Reshaping a minibinder against a Caulobacteraceae glycosyltransferase domain

The surface covered by this binder consists mainly of one face of a helix near the end of the target chain, where alanines and a leucine lie among tyrosines, glutamines and a threonine, together with some neighboring loops. The target is a glycosyltransferase 2-like domain-containing protein from a Caulobacteraceae bacterium, and the 63-residue starting minibinder met it chiefly through its second and third helices. All structures and binding changes described here were predicted by a model, not measured.

Target sequence: MKEMIILVPTRGRPSNAVELLAEHDKLSTHSDILFVIDANDPEHNQYELQVGRDKCMTIENETRGMAYPINKAASAIVKKGEYKYFAFLGDDHRPRTAGWDDLLIQAMAKRPSMAYGNDLLQGKRLPTMITMTSDIVKALDGMVPPKMKHLYLDNFWKKLGEDLGALTYLDDVIVEHMHPIAGKAEWDEGYKEVNATEIYAFDALAYQNYIQSEAYELLKRKLRP

Starting binder: MDESEIEKVVKEISKEFGLTESQAKFFREIFTLFAEGYDGQDEERAIETAELMANDVKYRGPR

Predicted complex (target, then binder):
Amino acid sequence: MKEMIILVPTRGRPSNAVELLAEHDKLSTHSDILFVIDANDPEHNQYELQVGRDKCMTIENETRGMAYPINKAASAIVKKGEYKYFAFLGDDHRPRTAGWDDLLIQAMAKRPSMAYGNDLLQGKRLPTMITMTSDIVKALDGMVPPKMKHLYLDNFWKKLGEDLGALTYLDDVIVEHMHPIAGKAEWDEGYKEVNATEIYAFDALAYQNYIQSEAYELLKRKLRP
Amino acid sequence: MDESEIEKVVKEISKEFGLTESQAKFFREIFTLFAEGYDGQDEERAIETAELMANDVKYRGPR
């Protein structure tokens, strides 16, 4: 069992998980990886066959977003107390730097800490992938605010890390964020067109409501050194 | 926020982020929905949200 657990919410794209697992096996030195699969995903069995059952966790997810499954997986794992660090990667992230996970872990010597690498898209601007010490996950009972669905999770990670004075960016640690798969999801694109403005507004409201809430102030107090 | 304030924010932030006409139209739609649902009196947080939305629209980073 390694020091860090990487949580990867994924749906309908087992080939993305296979590619990510290959880069993880090649370049990671201090982390285990876990693909968080929706129970109602038609590709569920393909994930288990292609990346291994021992690398999959199945979540009952009716939200159509990654916030809920990330939180459920992180909550269950942190209660076991087996990992010092938690990471999020999308299934479209690809570590490129050898020992990328160890380098980010080294940046988190203090608790609480958060660290992220260069995704070759947002770079320092936003942590589209993130690593954090387990005390943060324990205090949140998850990795993101419970009412958010899908968007602006990286904005939350940046806000929290900055408010705690605990966010480190390593420009030379590359975890590439691959471009969205064109044509992969005409069905997804059609669905996206019907609901896009509402989910953007909903998650922006949920984000702003949370960071202004007493719950967020209590979170920060619990995590202050 | 009233429509005049929303229009001003959308115009300024769209220019700041260099949004295309199509991107600015989408940004206007999502920010308007946010502003209609936002009960807060904190203009600074509303502007912060506009910047967050415009950045996401510009770089298109679904997670």

Each design was made from the running best, initially the starting binder, and compared with it. The first changed glutamate 48 to arginine in the binder's third helix, where the glutamate only grazed the target's Gln208. It ranked far worse. The model could not place this binder reliably, and so faint an original contact does not explain the size of the loss.

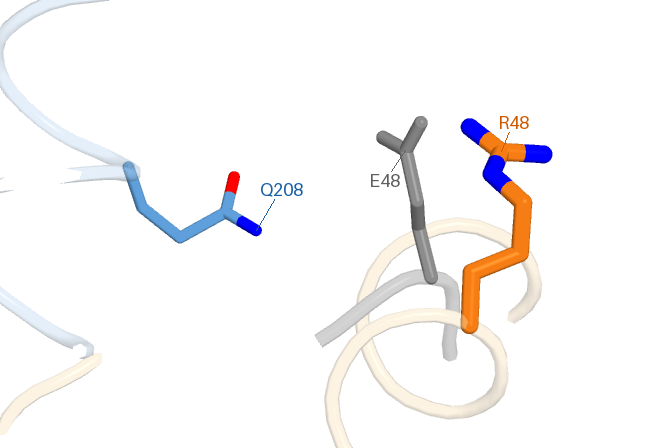
Glutamate 48 to arginine near the target's Gln208, with the old side chain in gray, the new one in orange and the target in blue. Each close-up shows one of several predicted models, with close polar atoms joined by dashes; the discussion ignores those that don't recur across predictions.

Next came threonine 49 to serine, at a binder residue that hydrogen bonded to the target's Gln208. The mutation was expected to reduce affinity, and no dependable bound arrangement emerged. Serine keeps the hydroxyl, so threonine's methyl group may have helped to orient it.

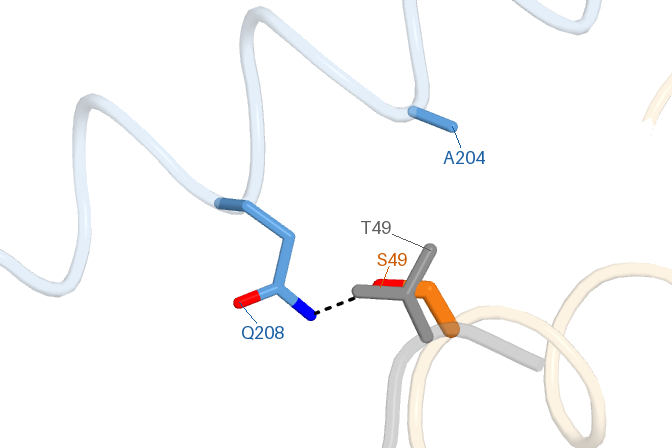
Threonine 49 to serine, with the target's Ala204 and Gln208.

In the binder's second helix, isoleucine 30 to tyrosine replaced a side chain resting against the target's Thr197 and Tyr200. This design ranked lower, and its position on the target was uncertain. A large ring probably did not fit where the helices approach each other.

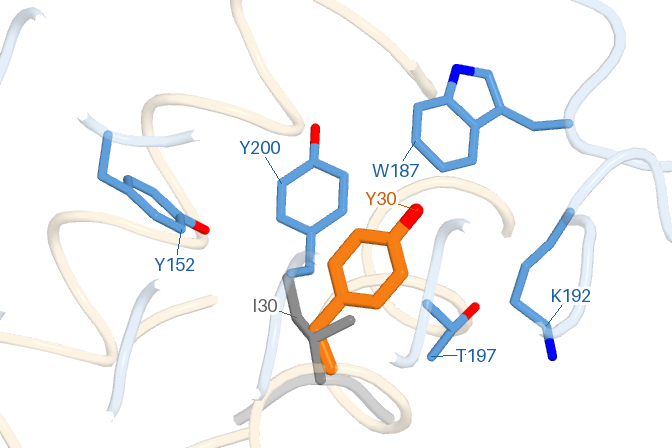
Isoleucine 30 to tyrosine among the target's Tyr152, Trp187, Thr197 and Tyr200.

One turn away, phenylalanine 26 to isoleucine removed a ring that lay across the target's Ala196, Thr197 and Tyr200. The change was computed to be unfavorable. No trustworthy complex was obtained, but a shorter, branched side chain plausibly could not span that patch.

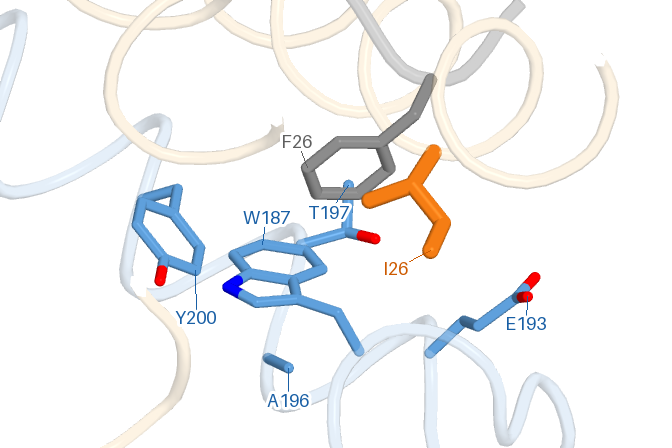
Phenylalanine 26 to isoleucine, with target residues including Ala196, Thr197 and Tyr200.

Leucine 52 to arginine altered a third-helix residue nestled against the target's Tyr152, Asn155 and Tyr207. It was expected to hurt binding, and the model settled on no clear placement. Partly burying a charge between tyrosines may have cost more than it returned.

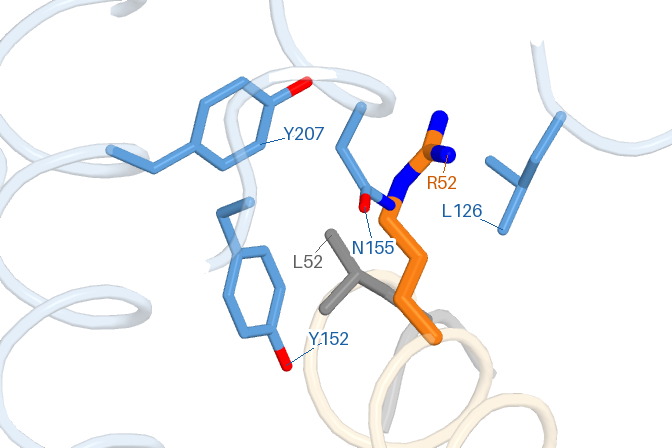
Leucine 52 to arginine beside the target's Leu126, Tyr152, Asn155 and Tyr207.

At the binder's C terminus, arginine 63 to asparagine replaced a residue that just brushed the target's Met66 and His150. The design ranked about the same and was not kept. The asparagine found no lasting partner, and the binder's Phe26 lost contact with the target's Ala196. The tail seemed to contribute little.

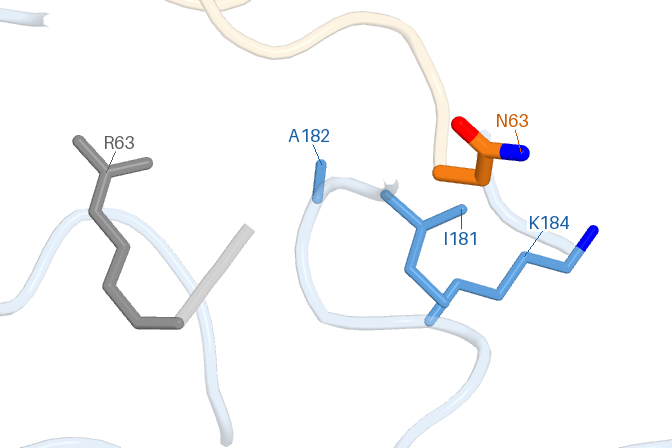
Arginine 63 to asparagine, with the old binder laid onto the new pose, near the target's Ile181, Ala182 and Lys184.

Phenylalanine 26 to leucine again replaced the ring covering the target's Ala196, Thr197 and Tyr200. This design ranked worse. Leucine made only a glancing contact with Thr197, which, together with the isoleucine result, suggests that the site needs the reach and flat face of a ring as well as hydrophobicity.

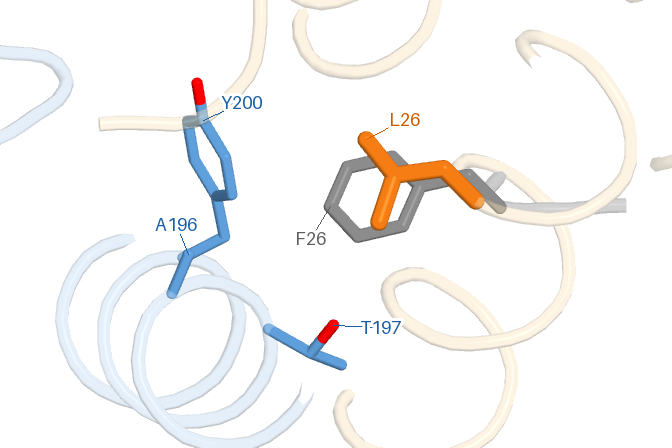
Phenylalanine 26 to leucine against the target's Ala196, Thr197 and Tyr200.

Farther along the second helix, phenylalanine 34 to leucine changed a residue lying on the target's Ala204, Leu205 and Gln208. The mutation was expected to reduce affinity, and the resulting complex was too uncertain to read. Alanine leaves a shallow hollow on a helix face, which the ring probably filled better.

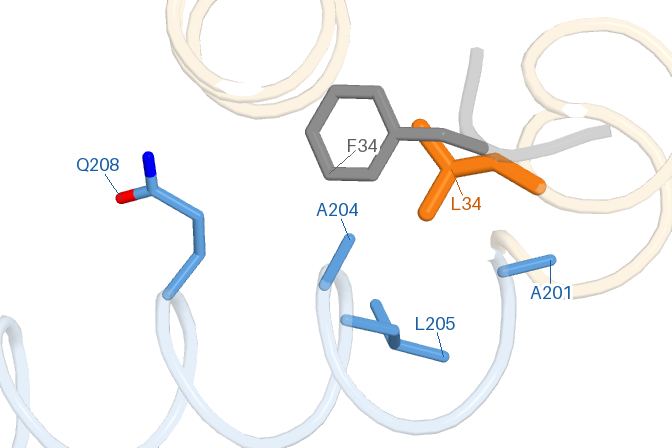
Phenylalanine 34 to leucine, with the target's Ala201, Ala204, Leu205 and Gln208.

Arginine 60 to tyrosine, late in the third helix, replaced a side chain with no consistent hold on the target. The design ranked far better and became the running best. The new ring settled against the target's Leu121, His177 and Pro180, and the tyrosine hydrogen bonded to Gln122. The gain likely came from extending the interface onto a partly nonpolar patch, which a rigid ring can cover with less loss of freedom than a long, flexible arginine.

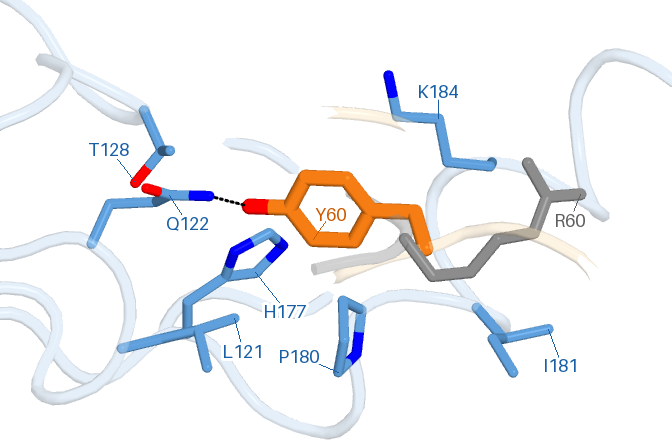
Arginine 60 to tyrosine, with target residues including Leu121, Gln122, His177 and Pro180.

With Tyr60 in the binder, isoleucine 30 to serine shrank the residue facing the target's Thr197 and Tyr200. It was expected to enhance affinity and was carried forward. Serine still touched both residues, while the binder's Met53 and Val57 now reached the target's Tyr200. Since tyrosine here had ranked lower, size seems to matter: a small residue may let the third helix close in on the target's ring.

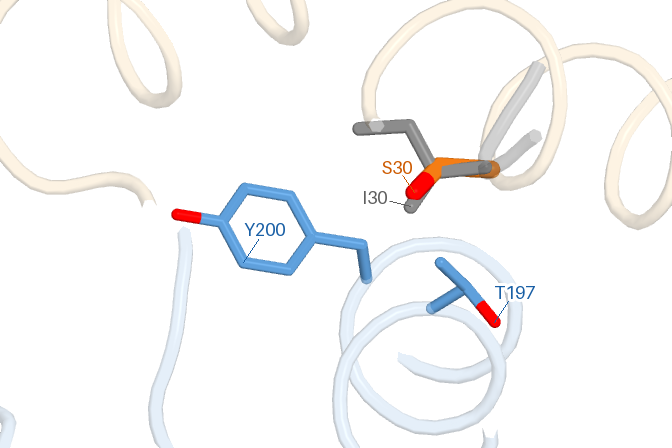
Isoleucine 30 to serine beside the target's Thr197 and Tyr200.

The next design combined arginine 45 to asparagine with leucine 52 to tyrosine. In the running best, the arginine leaned on the target's Gln212 and the leucine on its Asn155 and Tyr207. The pair ranked far lower. The binder's Asn45 formed a backbone hydrogen bond with the target's Gln208, and Tyr52 met Tyr152 and Asn155 but not Tyr207. The ring may have been too bulky, although the loss cannot be assigned to either mutation alone.

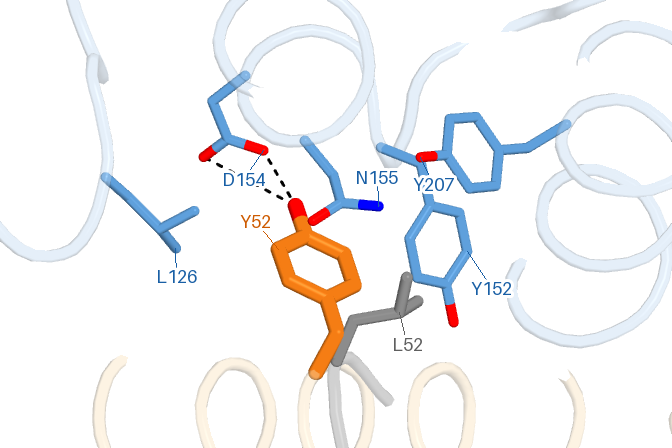
Leucine 52 to tyrosine among the target's Leu126, Tyr152, Asp154, Asn155 and Tyr207.

Leucine 33 to histidine came together with asparagine 55 to aspartate. The leucine had covered the target's Thr197, Glu198 and Ala201, while the asparagine only skimmed Gln122, Arg125 and Leu126. The combination was computed to be strongly unfavorable. Asp55 formed a salt bridge with the target's Arg125, but His33 no longer reached Ala201. The binder's Thr49 and Met53 gained packing, while its Val57 and Tyr60 lost the target's Tyr200 and His177, respectively. Perhaps the salt bridge could not repay the lost nonpolar contact, though neither mutation was tested separately.

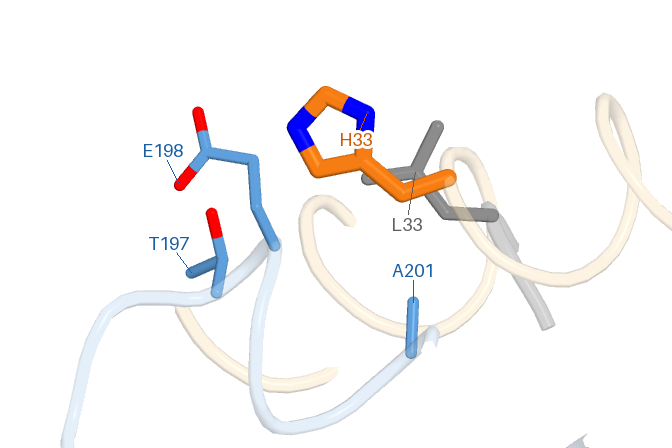
Leucine 33 to histidine, with the target's Thr197, Glu198 and Ala201.

Glutamine 41 to phenylalanine changed a binder loop residue that had no regular contact with the target. The ranking was essentially unchanged, and the running best stood. The ring also stayed clear of the target, which probably explains the result, although the binder's Arg45 and Glu48 picked up contacts with the target's Gln208.

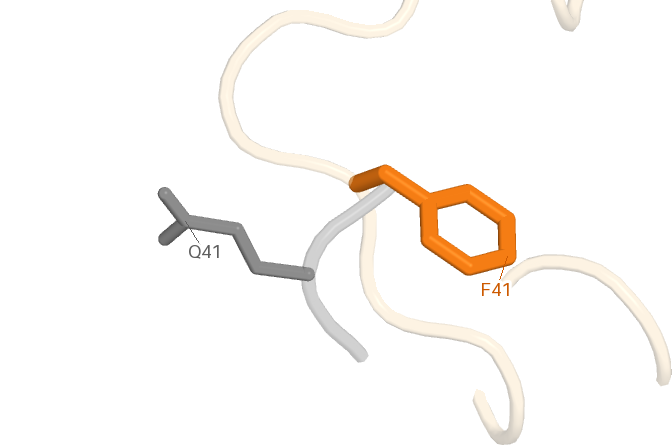
Glutamine 41 to phenylalanine, with no target residue close enough to be drawn.

Leucine 52 to methionine was then paired with valine 57 to isoleucine. The leucine had touched the target's Asn155 and Tyr207, and the valine its Tyr200. This design ranked higher, and both mutations entered the running best. Met52 kept the leucine's partners and added the target's Tyr152, while Ile57 stayed on Tyr200. The binder's Glu48 and Asn55 also gained hydrogen bonds to the target's Gln208 and Arg125, respectively. Flexible, uncharged methionine may suit this site better than arginine or tyrosine, but the slightly larger isoleucine could equally account for the gain.

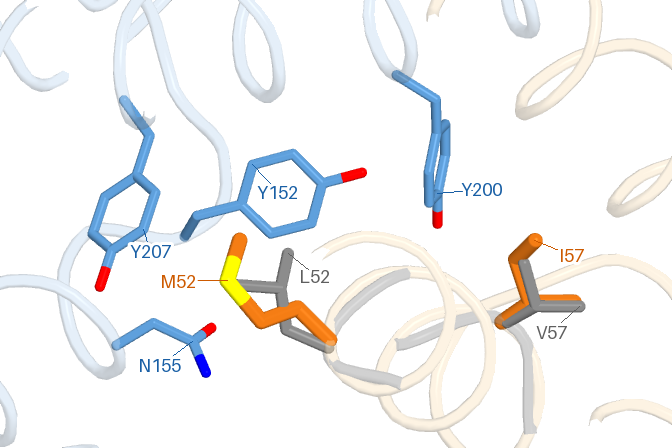
Leucine 52 to methionine and valine 57 to isoleucine, with the target's Tyr152, Asn155, Tyr200 and Tyr207.

Aspartate 56 to histidine replaced a third-helix residue that formed a salt bridge with the target's Lys184 and both touched and hydrogen bonded to Tyr200. The mutation was computed to be roughly neutral and was not retained. Histidine instead lay against the target's Tyr152 and hydrogen bonded to Asp154 and Asn155. The binder's Tyr60 regained a hydrogen bond to Gln122 that had lapsed in the running best, while its Asn55 lost the one to Arg125. One set of polar contacts apparently substituted for another.

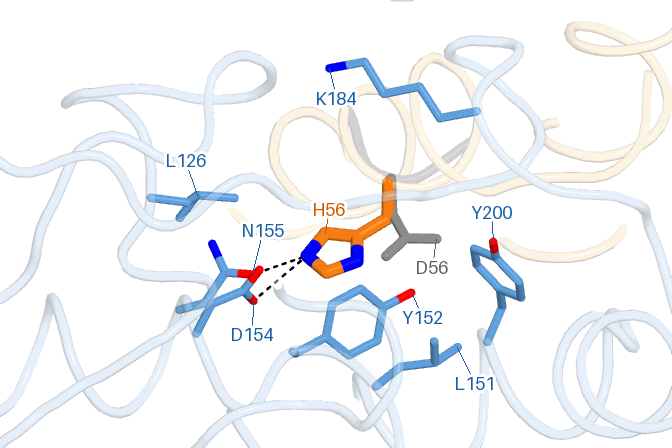
Aspartate 56 to histidine, with target residues including Tyr152, Asp154, Asn155, Lys184 and Tyr200.

Glutamine 41 to phenylalanine was repeated on the newer running best, where the glutamine still lacked a target partner. It ranked about level and was left out. The phenylalanine made no stable contact, and the binder's Asn55 lost its hydrogen bond to the target's Arg125. This loop position was probably too distant to matter.

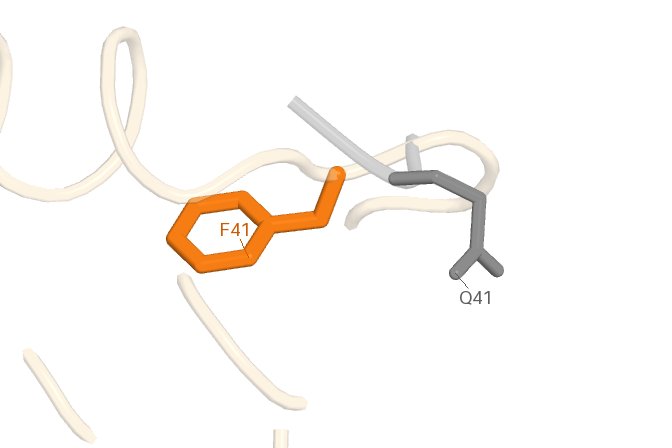
Glutamine 41 to phenylalanine in the later design, with no target residue within drawing range.

Glutamate 29 to lysine was combined with arginine 63 to glutamine. The glutamate, in the second helix, rested on the target's Thr197, and the terminal arginine had no persistent contact. The pair was expected neither to help nor to hurt, and was not adopted. Lys29 kept Thr197 and formed a salt bridge with the target's Glu193, while Gln63 grazed Lys184. The binder's Tyr60 gained a hydrogen bond to Gln122, but its Asn55 lost the bond to Arg125 and its Asp56 the salt bridge with Lys184. These gains and losses may have cancelled.

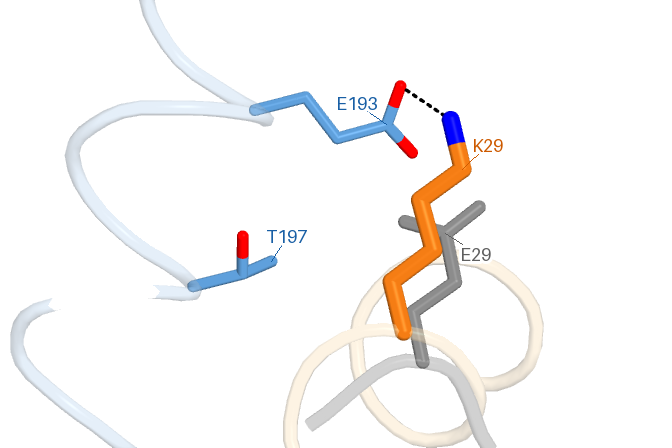
Glutamate 29 to lysine beside the target's Glu193 and Thr197.

The best design overall carried arginine 60 to tyrosine, isoleucine 30 to serine, leucine 52 to methionine and valine 57 to isoleucine. It ranked far better than the starting binder, and its interface was predicted with confidence.

Final binder: MDESEIEKVVKEISKEFGLTESQAKFFRESFTLFAEGYDGQDEERAIETAEMMANDIKYYGPR

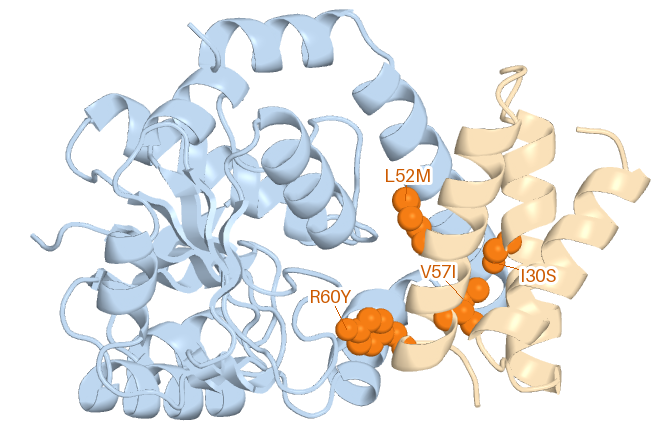
The whole final complex, with the target in pale blue, the binder in pale orange and the side chains that differ from the start as orange spheres.

The predictions favor a binder that covers the target helix from Ala196 to Gln212 with aromatic rings at binder positions 26 and 34, and reaches the target's Leu121, His177 and Pro180 with a tyrosine at 60. Around the target's Tyr200, they favor a small residue at binder position 30, with nonpolar side chains at 53 and 57 making contact alongside it. Methionine at 52 appears to suit the site formed by the target's Tyr152, Asn155 and Tyr207, though it was tested only together with isoleucine at 57. Glutamate at 48 and threonine at 49 are worth keeping as hydrogen-bonding partners for the target's Gln208.

The predictions argue against aliphatic replacements for the two phenylalanines, a large ring at binder position 30, serine at 49 and arginine at 48 or 52. They also disfavor asparagine at 45 paired with tyrosine at 52, and histidine at 33 paired with aspartate at 55. Changes at 41 and 63 made little difference, position 56 accepted either aspartate or histidine, and neither design that introduced a salt bridge at a mutated residue ranked higher. On this surface, the predictions chiefly favor close packing by side chains of a fitting size and shape.